Biochemist: The target is the sulfur carrier protein ThiS from Actinomycetes: MTVTVNGEATELAEDSTVEHVLARHLGPERATSGVAVALNGEVVLRTEWSARRLRPHDRLEVLAARGGG

The starting binder is this nanobody: QVQLQESGGGLVQAGGSLRLSCAASGSTSRIRIMGWYRQAPGKEREFVAGITRSGGTVYADSVKGRFTISRDNDTVYLQMNSLKPEDTAVYYCAALVSRTPSGSGSDNYWGQGTQVTVSS

Co-folded model of the target and the binder:
Amino acid sequence: MTVTVNGEATELAEDSTVEHVLARHLGPERATSGVAVALNGEVVLRTEWSARRLRPHDRLEVLAARGGG
Amino acid sequence: QVQLQESGGGLVQAGGSLRLSCAASGSTSRIRIMGWYRQAPGKEREFVAGITRSGGTVYADSVKGRFTISRDNDTVYLQMNSLKPEDTAVYYCAALVSRTPSGSGSDNYWGQGTQVTVSS
């Protein structure tokens, strides 16, 4: 299935969660906290990440400090 | 294009308060998330607080209950109470901004930073 992450088309497995996408997007450091995440314009709290499944055409928006800027 | 300008940093004693401001200008209608990051010397830049267009807020665990993020139009504020020496850092305003009105593509924008120093 296809979603967007920060406006870029991203192919995901059918059962992907917000947590799975963030782990891949944030890279090998696995910074699973300390970011602002919105799904279709609404905040997704860290406690929801592992349970929130993505749907086709969802918009995930992540504000994170990538490699110092 | 979006420009971000922080203000309100300074020197304060432990237990004190400061209020940071971040004024956004330019294509501000395309801002999806605004927030604050901080970087202490020798450390990586870390998330502090964020706010979405709908007003939803999120905080780092280390500041929850002490810091409050708020938004008034294109200006975002960070009220910092009960400051500790470990809060000493350069604080950066950050924004996630869509390239188009439909949300295709997004870029991060950063301010220049404002120094916050908390003396023990």
């Amino acid at each position: 299935m296809t979603v967007t992450v920060n406006g870029e088309a991203t192919e995901l497995a059918e059962d992907s969660t917000v947590e799975h996408v963030l782990a891949r997007h944030l890279g090998p450091e696995r910074a699973t906290s300390g970011v602002a995440v919105a799904l279709n314009g609404e905040v997704v709290l860290r406690t929801e990440w592992s349970a929130r499944r993505l749907r086709p055409h969802d918009r995930l928006e992540v504000l994170a400090a990538r490699g110092g800027g | 294009q979006v420009q971000l300008q922080e203000s309100g940093g300074g020197l304060v004693q432990a237990g004190g308060s400061l209020r940071l401001s971040c004024a956004a200008s330019g294509s501000t209608s395309r801002i999806r998330i605004m927030g604050w990051y901080r970087q202490a010397p020798g450390k990586e830049r870390e998330f502090v607080a964020g706010i979405t267009r709908s007003g939803g807020t999120v905080y780092a665990d280390s500041v929850k209950g002490r810091f409050t993020i708020s938004r008034d139009n294109d200006t975002v504020y960070l009220q910092m109470n009960s400051l500790k020496p470990e809060d000493t850092a350069v604080y950066y305003c950050a924004a996630l901004v869509s390239r188009t009105p439909s949300g295709s593509g997004s870029d991060n924008y950063w301010g220049q930073g404002t120094q916050v120093t908390v003396s023990s």

Where do they meet?

Structural biologist: Mainly along the target's strand residues A36, V43, E61 and L63, and its loops around N6 and A65. Every structure and outcome here is computed, not measured. Numbering runs sequentially along each chain, and swaps are always in the binder.

Biochemist: V58 in CDR2 rests on target A36, and G105 in CDR3 makes a backbone-to-backbone hydrogen bond with target G7. Verdict on V58A/G105D?

Structural biologist: Predicted to be detrimental against the incumbent, our best design so far. No reliable pose emerges, and this mutant cannot separate trimming the valine from replacing the glycine.

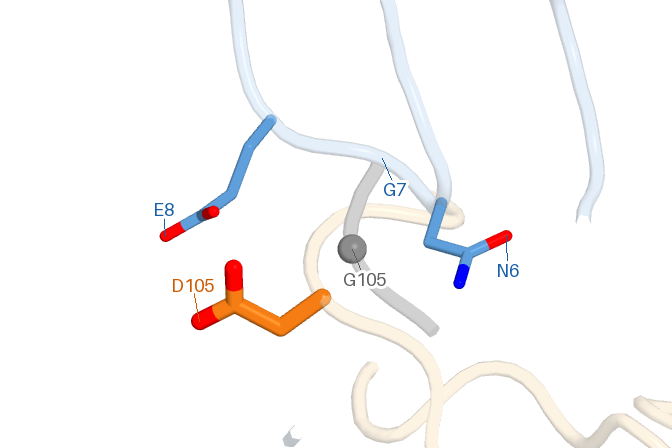
G105D near target N6, G7 and E8, with the old side chain gray, the new one orange and target residues blue. Dashes in these pictures mark polar contacts in a single prediction; a bond that most other predictions lack is treated as absent in the text.

Biochemist: R32 in CDR1 lies against target E61, and N108 in CDR3 hydrogen-bonds to target A64's backbone. Tell me what R32V/N108L does to affinity.

Structural biologist: Lowers it, by prediction. The placement is uncertain, but neither new side chain can hydrogen-bond, which may matter beside these polar groups.

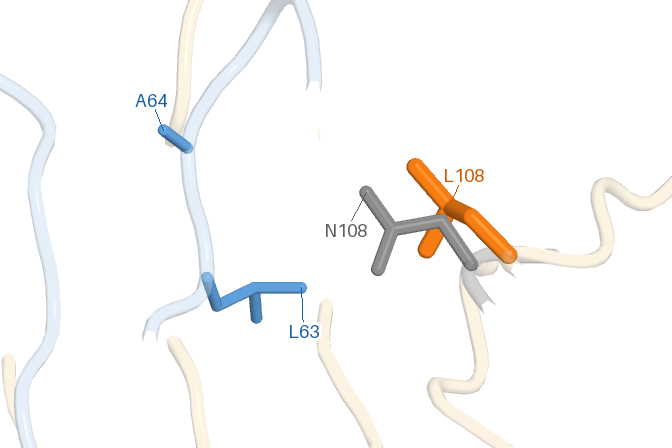
N108L beside target L63 and A64.

Biochemist: L96 in CDR3 touches target N6 and E61, while G105 pairs with target G7. Is L96T/G105N worth synthesizing for tighter binding?

Structural biologist: No, it is expected to bind worse, and has no dependable pose. Threonine may lack leucine's reach, or asparagine may hinder the backbone pairing.

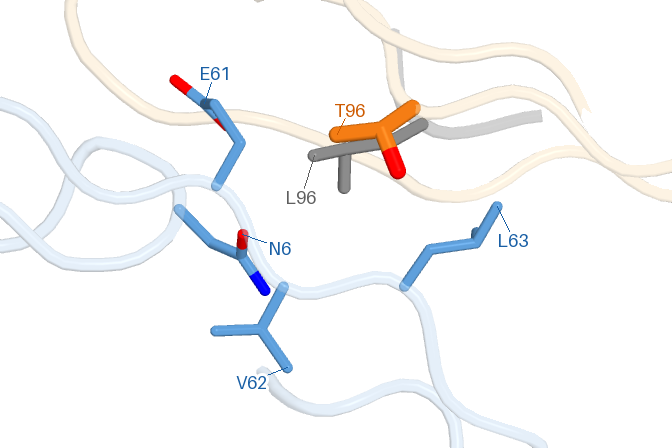
L96T with target N6, E61, V62 and L63.

Biochemist: True or false: with G105D alone, opposite target G7, predicted binding falls below the incumbent's.

Structural biologist: True, it is modelled to bind less well. Its contacts are unresolved, but glycine allows backbone angles other residues resist, and this loop may need them.

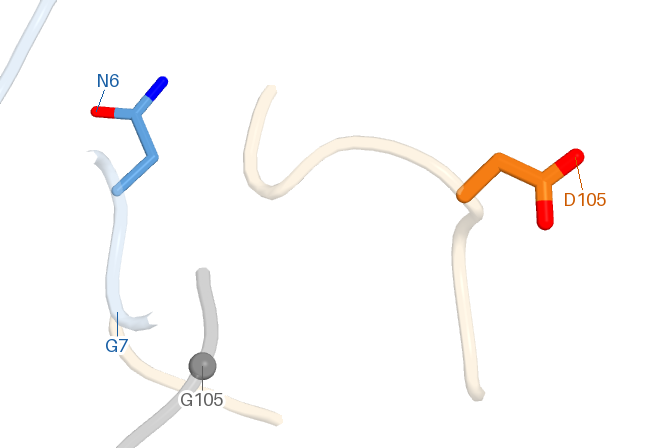
G105D laid onto the earlier design's pose, near target N6 and G7.

Biochemist: What does R32N/G105S do to binding, changing the partners of target E61 and G7?

Structural biologist: It weakens predicted binding sharply, leaving no trustworthy pose. Asparagine lacks arginine's length and charge, and even serine may be too much at 105, but I cannot apportion the loss.

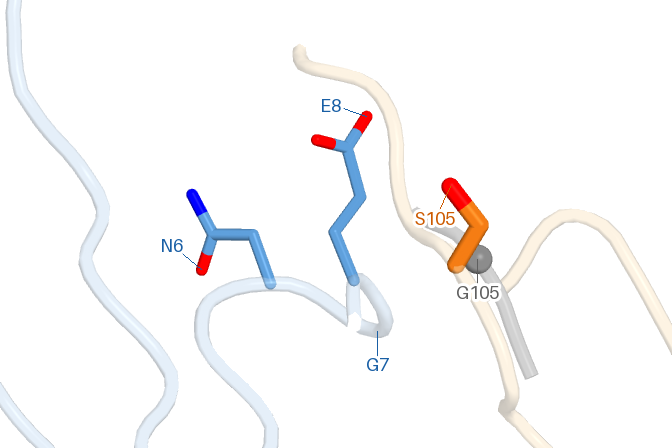
G105S laid onto the earlier design's pose, near target N6, G7 and E8.

Biochemist: Verdict on L96H/G105Q, replacing the leucine on target N6 and E61 and the glycine on target G7?

Structural biologist: Detrimental in the prediction, with the docking unsettled. The glycine's loss could suffice, so histidine's own effect is unclear.

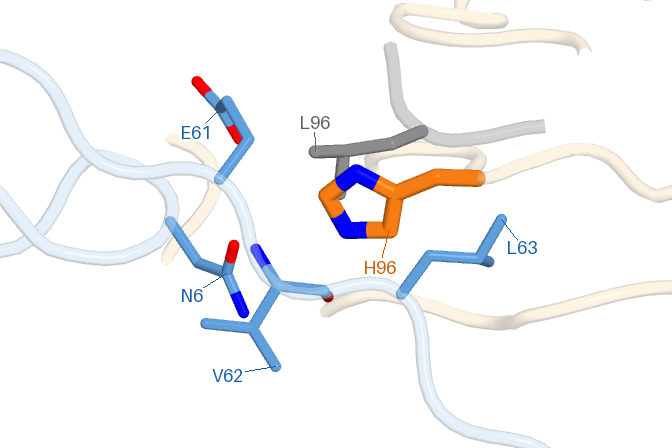
L96H with target N6, E61, V62 and L63.

Biochemist: I33 in CDR1 nestles among target A36, E61 and L63, and R32 also touches that glutamate. Tell me what R32I/I33T does to affinity.

Structural biologist: Lowers the computed affinity. Without a credible pose, I can only suggest that threonine suits this largely nonpolar patch less well, or that the arginine is missed.

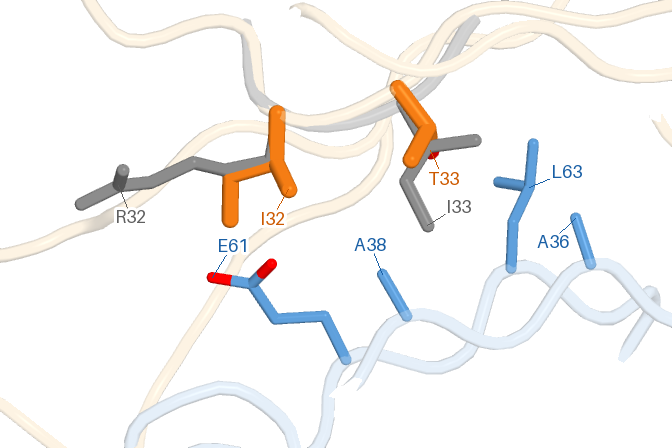
R32I/I33T laid onto the earlier design's pose, with target A36, A38, E61 and L63.

Biochemist: Is G105I, at the backbone link to target G7, worth synthesizing?

Structural biologist: No, it is predicted to bind worse, and cannot be placed reliably. Hydrophobic and acidic replacements both lose, suggesting that glycine itself matters.

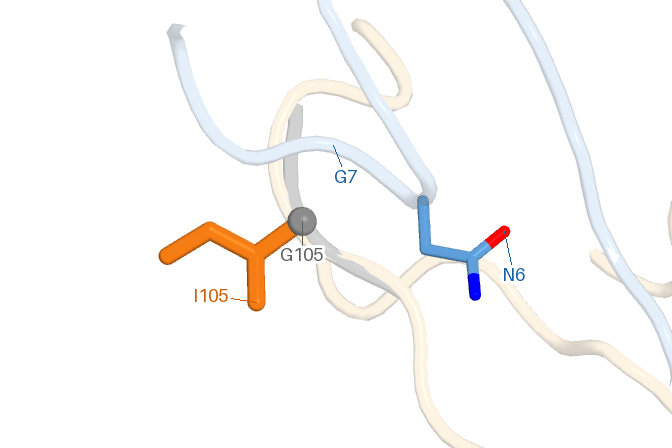
G105I beside target N6 and G7.

Biochemist: G56 in CDR2 only grazes target V43. True or false: G56Y is expected to bind less well than the incumbent.

Structural biologist: True, predicted binding drops. There may be no room for a ring, though no firm pose confirms that.

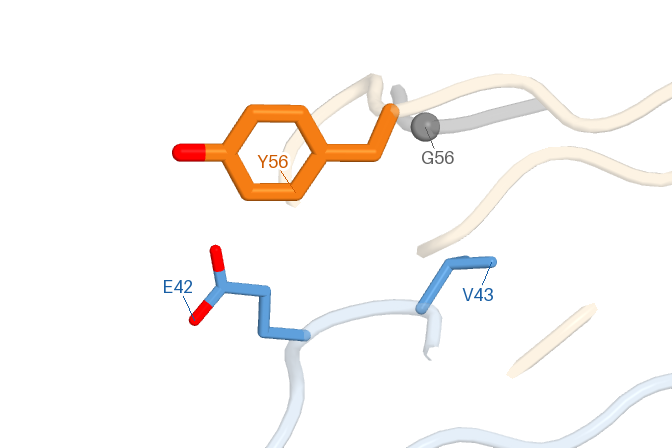
G56Y near target E42 and V43.

Biochemist: T52 in CDR2 leans on target V43. What does T52S/G105S do, altering that contact and the glycine facing target G7?

Structural biologist: It weakens modelled binding and leaves the geometry doubtful. Position 52 loses a methyl group, but the glycine swap could account for the result.

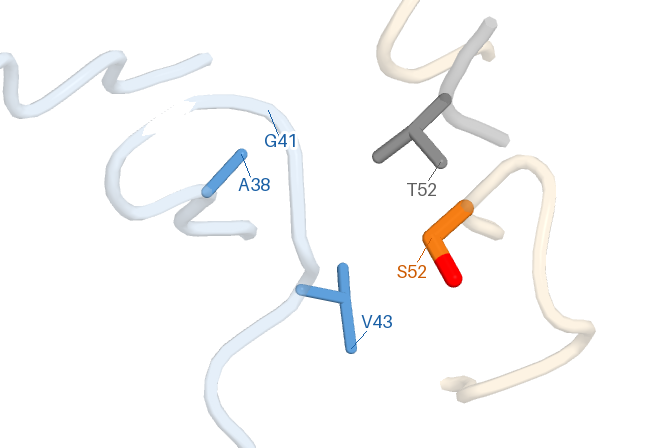
T52S with target A38, G41 and V43.

Biochemist: S106 in CDR3 sits against target N6, their backbones hydrogen-bonded. Verdict on S106R?

Structural biologist: About neutral by prediction, so the incumbent stays. Arginine still touches target N6 and forms a salt bridge with target E61, but the backbone bond disappears. Packing shifts elsewhere too, and gains and losses plausibly cancel.

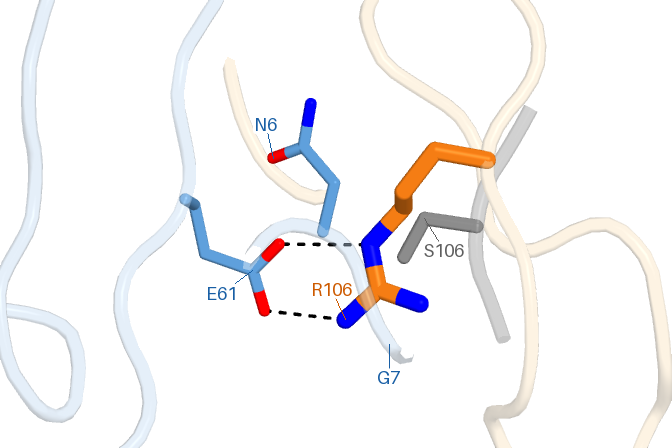
S106R with target N6, G7 and E61.

Biochemist: Back to the valine on target A36. Tell me what V58T does to affinity.

Structural biologist: Raises the predicted affinity, making this mutant the incumbent. Threonine keeps target A36 and adds target V43, although binder Y37 and R45 lose packing against target L63 and A65, respectively. Its valine-like shape may preserve the fit while offering a more polar edge.

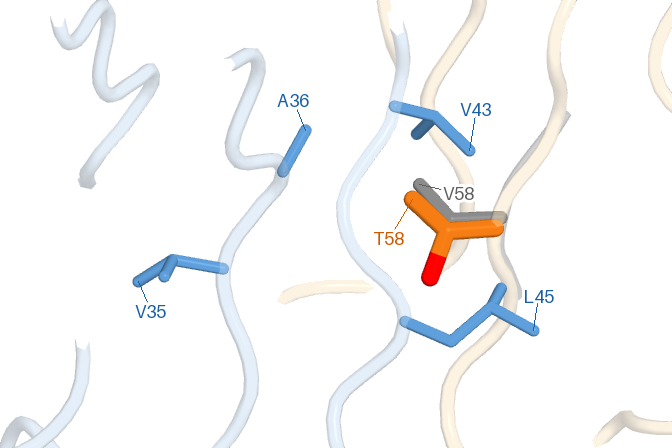
V58T with target V35, A36, V43 and L45.

Biochemist: With T58 in place, I33 touches target A36, E61, V62 and L63, and R32 touches target E61. Is R32I/I33N worth synthesizing?

Structural biologist: No, it is expected to bind far worse, with no convincing pose. As with threonine, a polar residue at 33 may suit this patch poorly, but both mutants also lack R32.

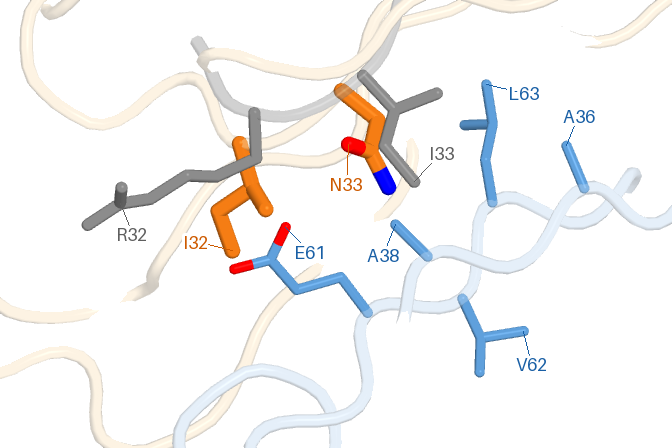
R32I/I33N with target A36, A38, E61, V62 and L63.

Biochemist: T52 contacts target V43, and G103 in CDR3 just brushes target G7. True or false: T52V/G103L reduces predicted binding.

Structural biologist: False; it is modelled to bind better, and both swaps join V58T in the incumbent. V52 stays on target V43, and L103 reaches target R59. Binder Y37 regains packing on target L63, though binder R32 now lies near the like charge of target R59. Added nonpolar contact probably helps, but neither swap is isolated.

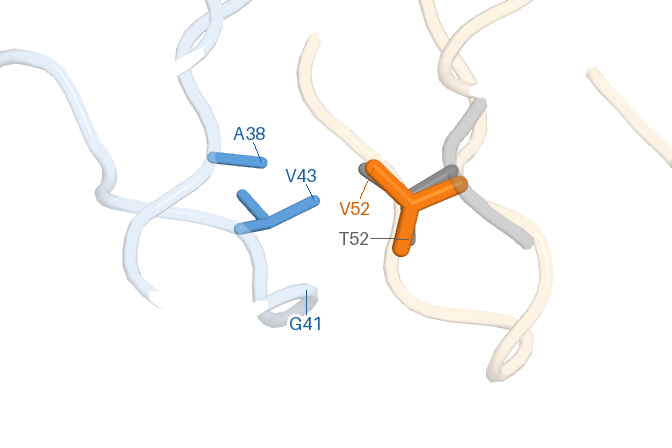
T52V with target A38, G41 and V43.

Biochemist: G50 in CDR2 scarcely meets target A36, and N108 bonds to target A64's backbone. What does G50M/N108D do to binding?

Structural biologist: It greatly weakens it in the prediction. M50 presses against target A36 and V43, while binder I33 loses target A36 and V62. D108 gives up the hydrogen bond and merely skims target L63. Methionine may wedge the surfaces out of position, and aspartate lacks asparagine's donor group; either could hurt.

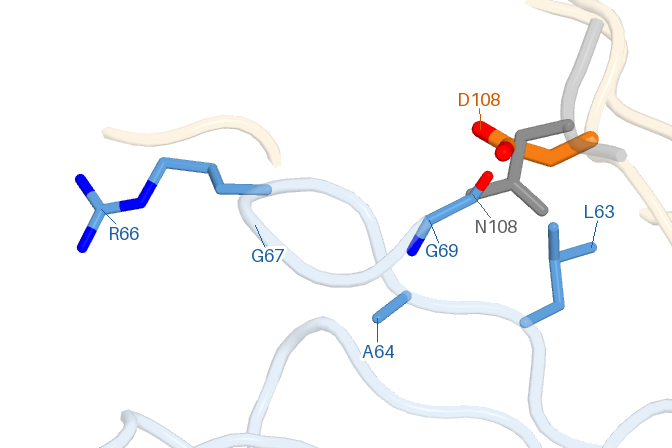
N108D with target L63, A64, R66, G67 and G69.

Biochemist: The incumbent's R32 lies along target E61 and forms a salt bridge with it, close to positively charged target R59. Verdict on R32Y?

Structural biologist: Strongly detrimental, as computed. Tyrosine still touches target E61 but cannot form the bridge, and binder L103 loses target R59. The arginine's attraction apparently outweighs the nearby repulsion.

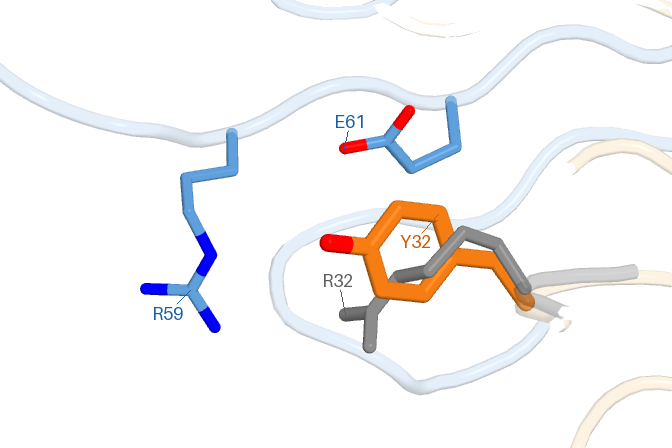
R32Y beside target R59 and E61.

Biochemist: Tell me what R32V does to affinity, at that same bridge to target E61.

Structural biologist: Lowers it, the prediction says. Valine keeps contact without the charge pairing. Binder I33 also loses target V62, L103 loses target R59, and binder R99 loses its salt bridge to target E8. Packing alone seems insufficient at 32.

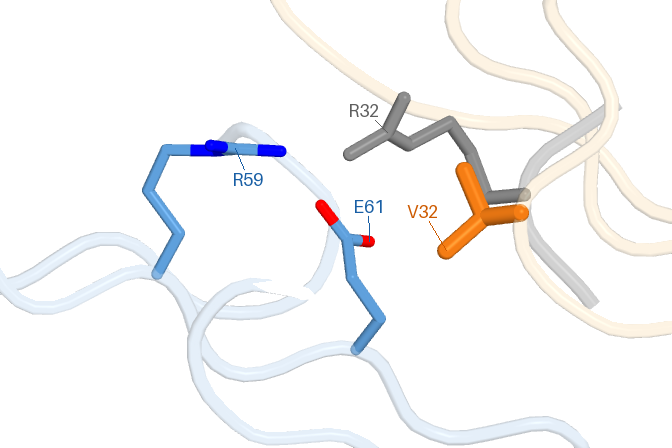
R32V beside target R59 and E61.

Biochemist: In CDR3, A94 meets target L63, and L96 meets target N6 and E61. Is A94G/L96I worth synthesizing?

Structural biologist: No, predicted binding is far worse, and the pose is unreliable. Removing a methyl group and moving a branch point may spoil a close fit, with either swap or both responsible.

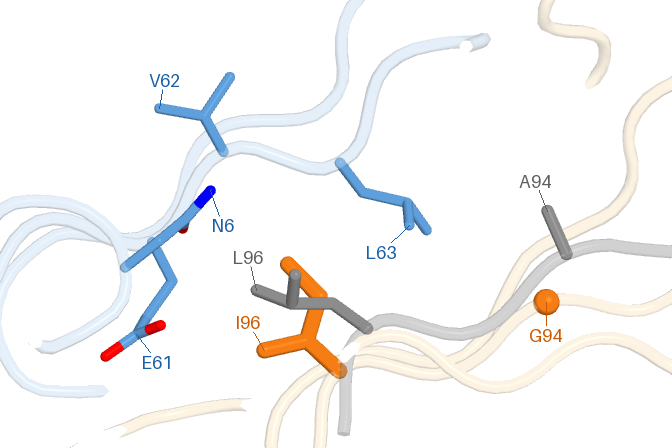
A94G/L96I with target N6, E61, V62 and L63.

Biochemist: True or false: G50T/L96T, changing the light touch on target A36 and the packing on target N6 and E61, reduces predicted binding.

Structural biologist: True, it is expected to bind much less well. No clear pose explains why. Crowding at 50 and lost reach at 96 both fit the earlier mutants, but neither position is changed alone.

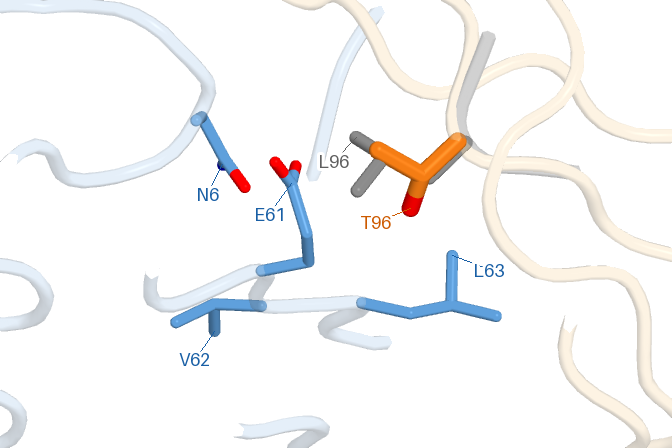
L96T with target N6, E61, V62 and L63.

Biochemist: Which design comes out best?

Structural biologist: V58T with T52V/G103L, predicted to be far better than the start, with moderate confidence in its interface: QVQLQESGGGLVQAGGSLRLSCAASGSTSRIRIMGWYRQAPGKEREFVAGIVRSGGTTYADSVKGRFTISRDNDTVYLQMNSLKPEDTAVYYCAALVSRTPSLSGSDNYWGQGTQVTVSS

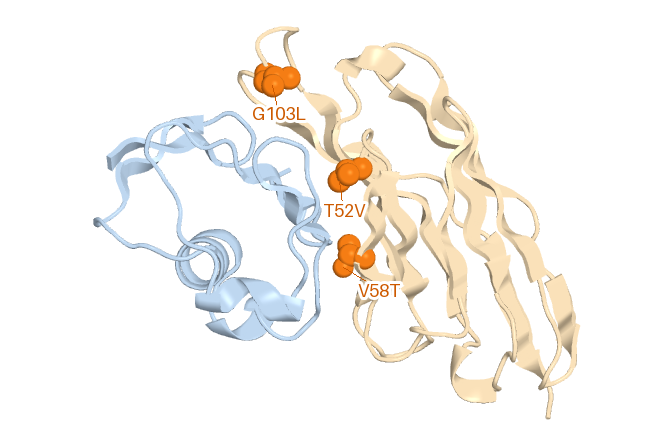
The final complex, with the target pale blue, the binder pale orange and the side chains from T52V/V58T/G103L as orange spheres.

Biochemist: So what does this target want from a binder?

Structural biologist: The predictions favor compact, largely nonpolar side chains on its strands: binder I33 and A94 on target L63, and binder V52 and T58 on target V43. They also favor L96 against target N6 and E61, and, alongside V52, L103 against target R59. Framework Y37, F47 and W110 add aromatic packing around target A36 and A65.

Polar contacts appear to set the alignment. Binder G105 and S106 pair with the backbone of target G7 and N6, binder N108 bonds to target A64, and binder R32 offers a positive charge to target E61.

The clearest things to avoid are replacing G105, removing the charge at binder position 32 and putting a large ring at 56. Paired swaps argue more tentatively against polar residues at 33, bulk at 50, and disturbing A94, L96 or N108.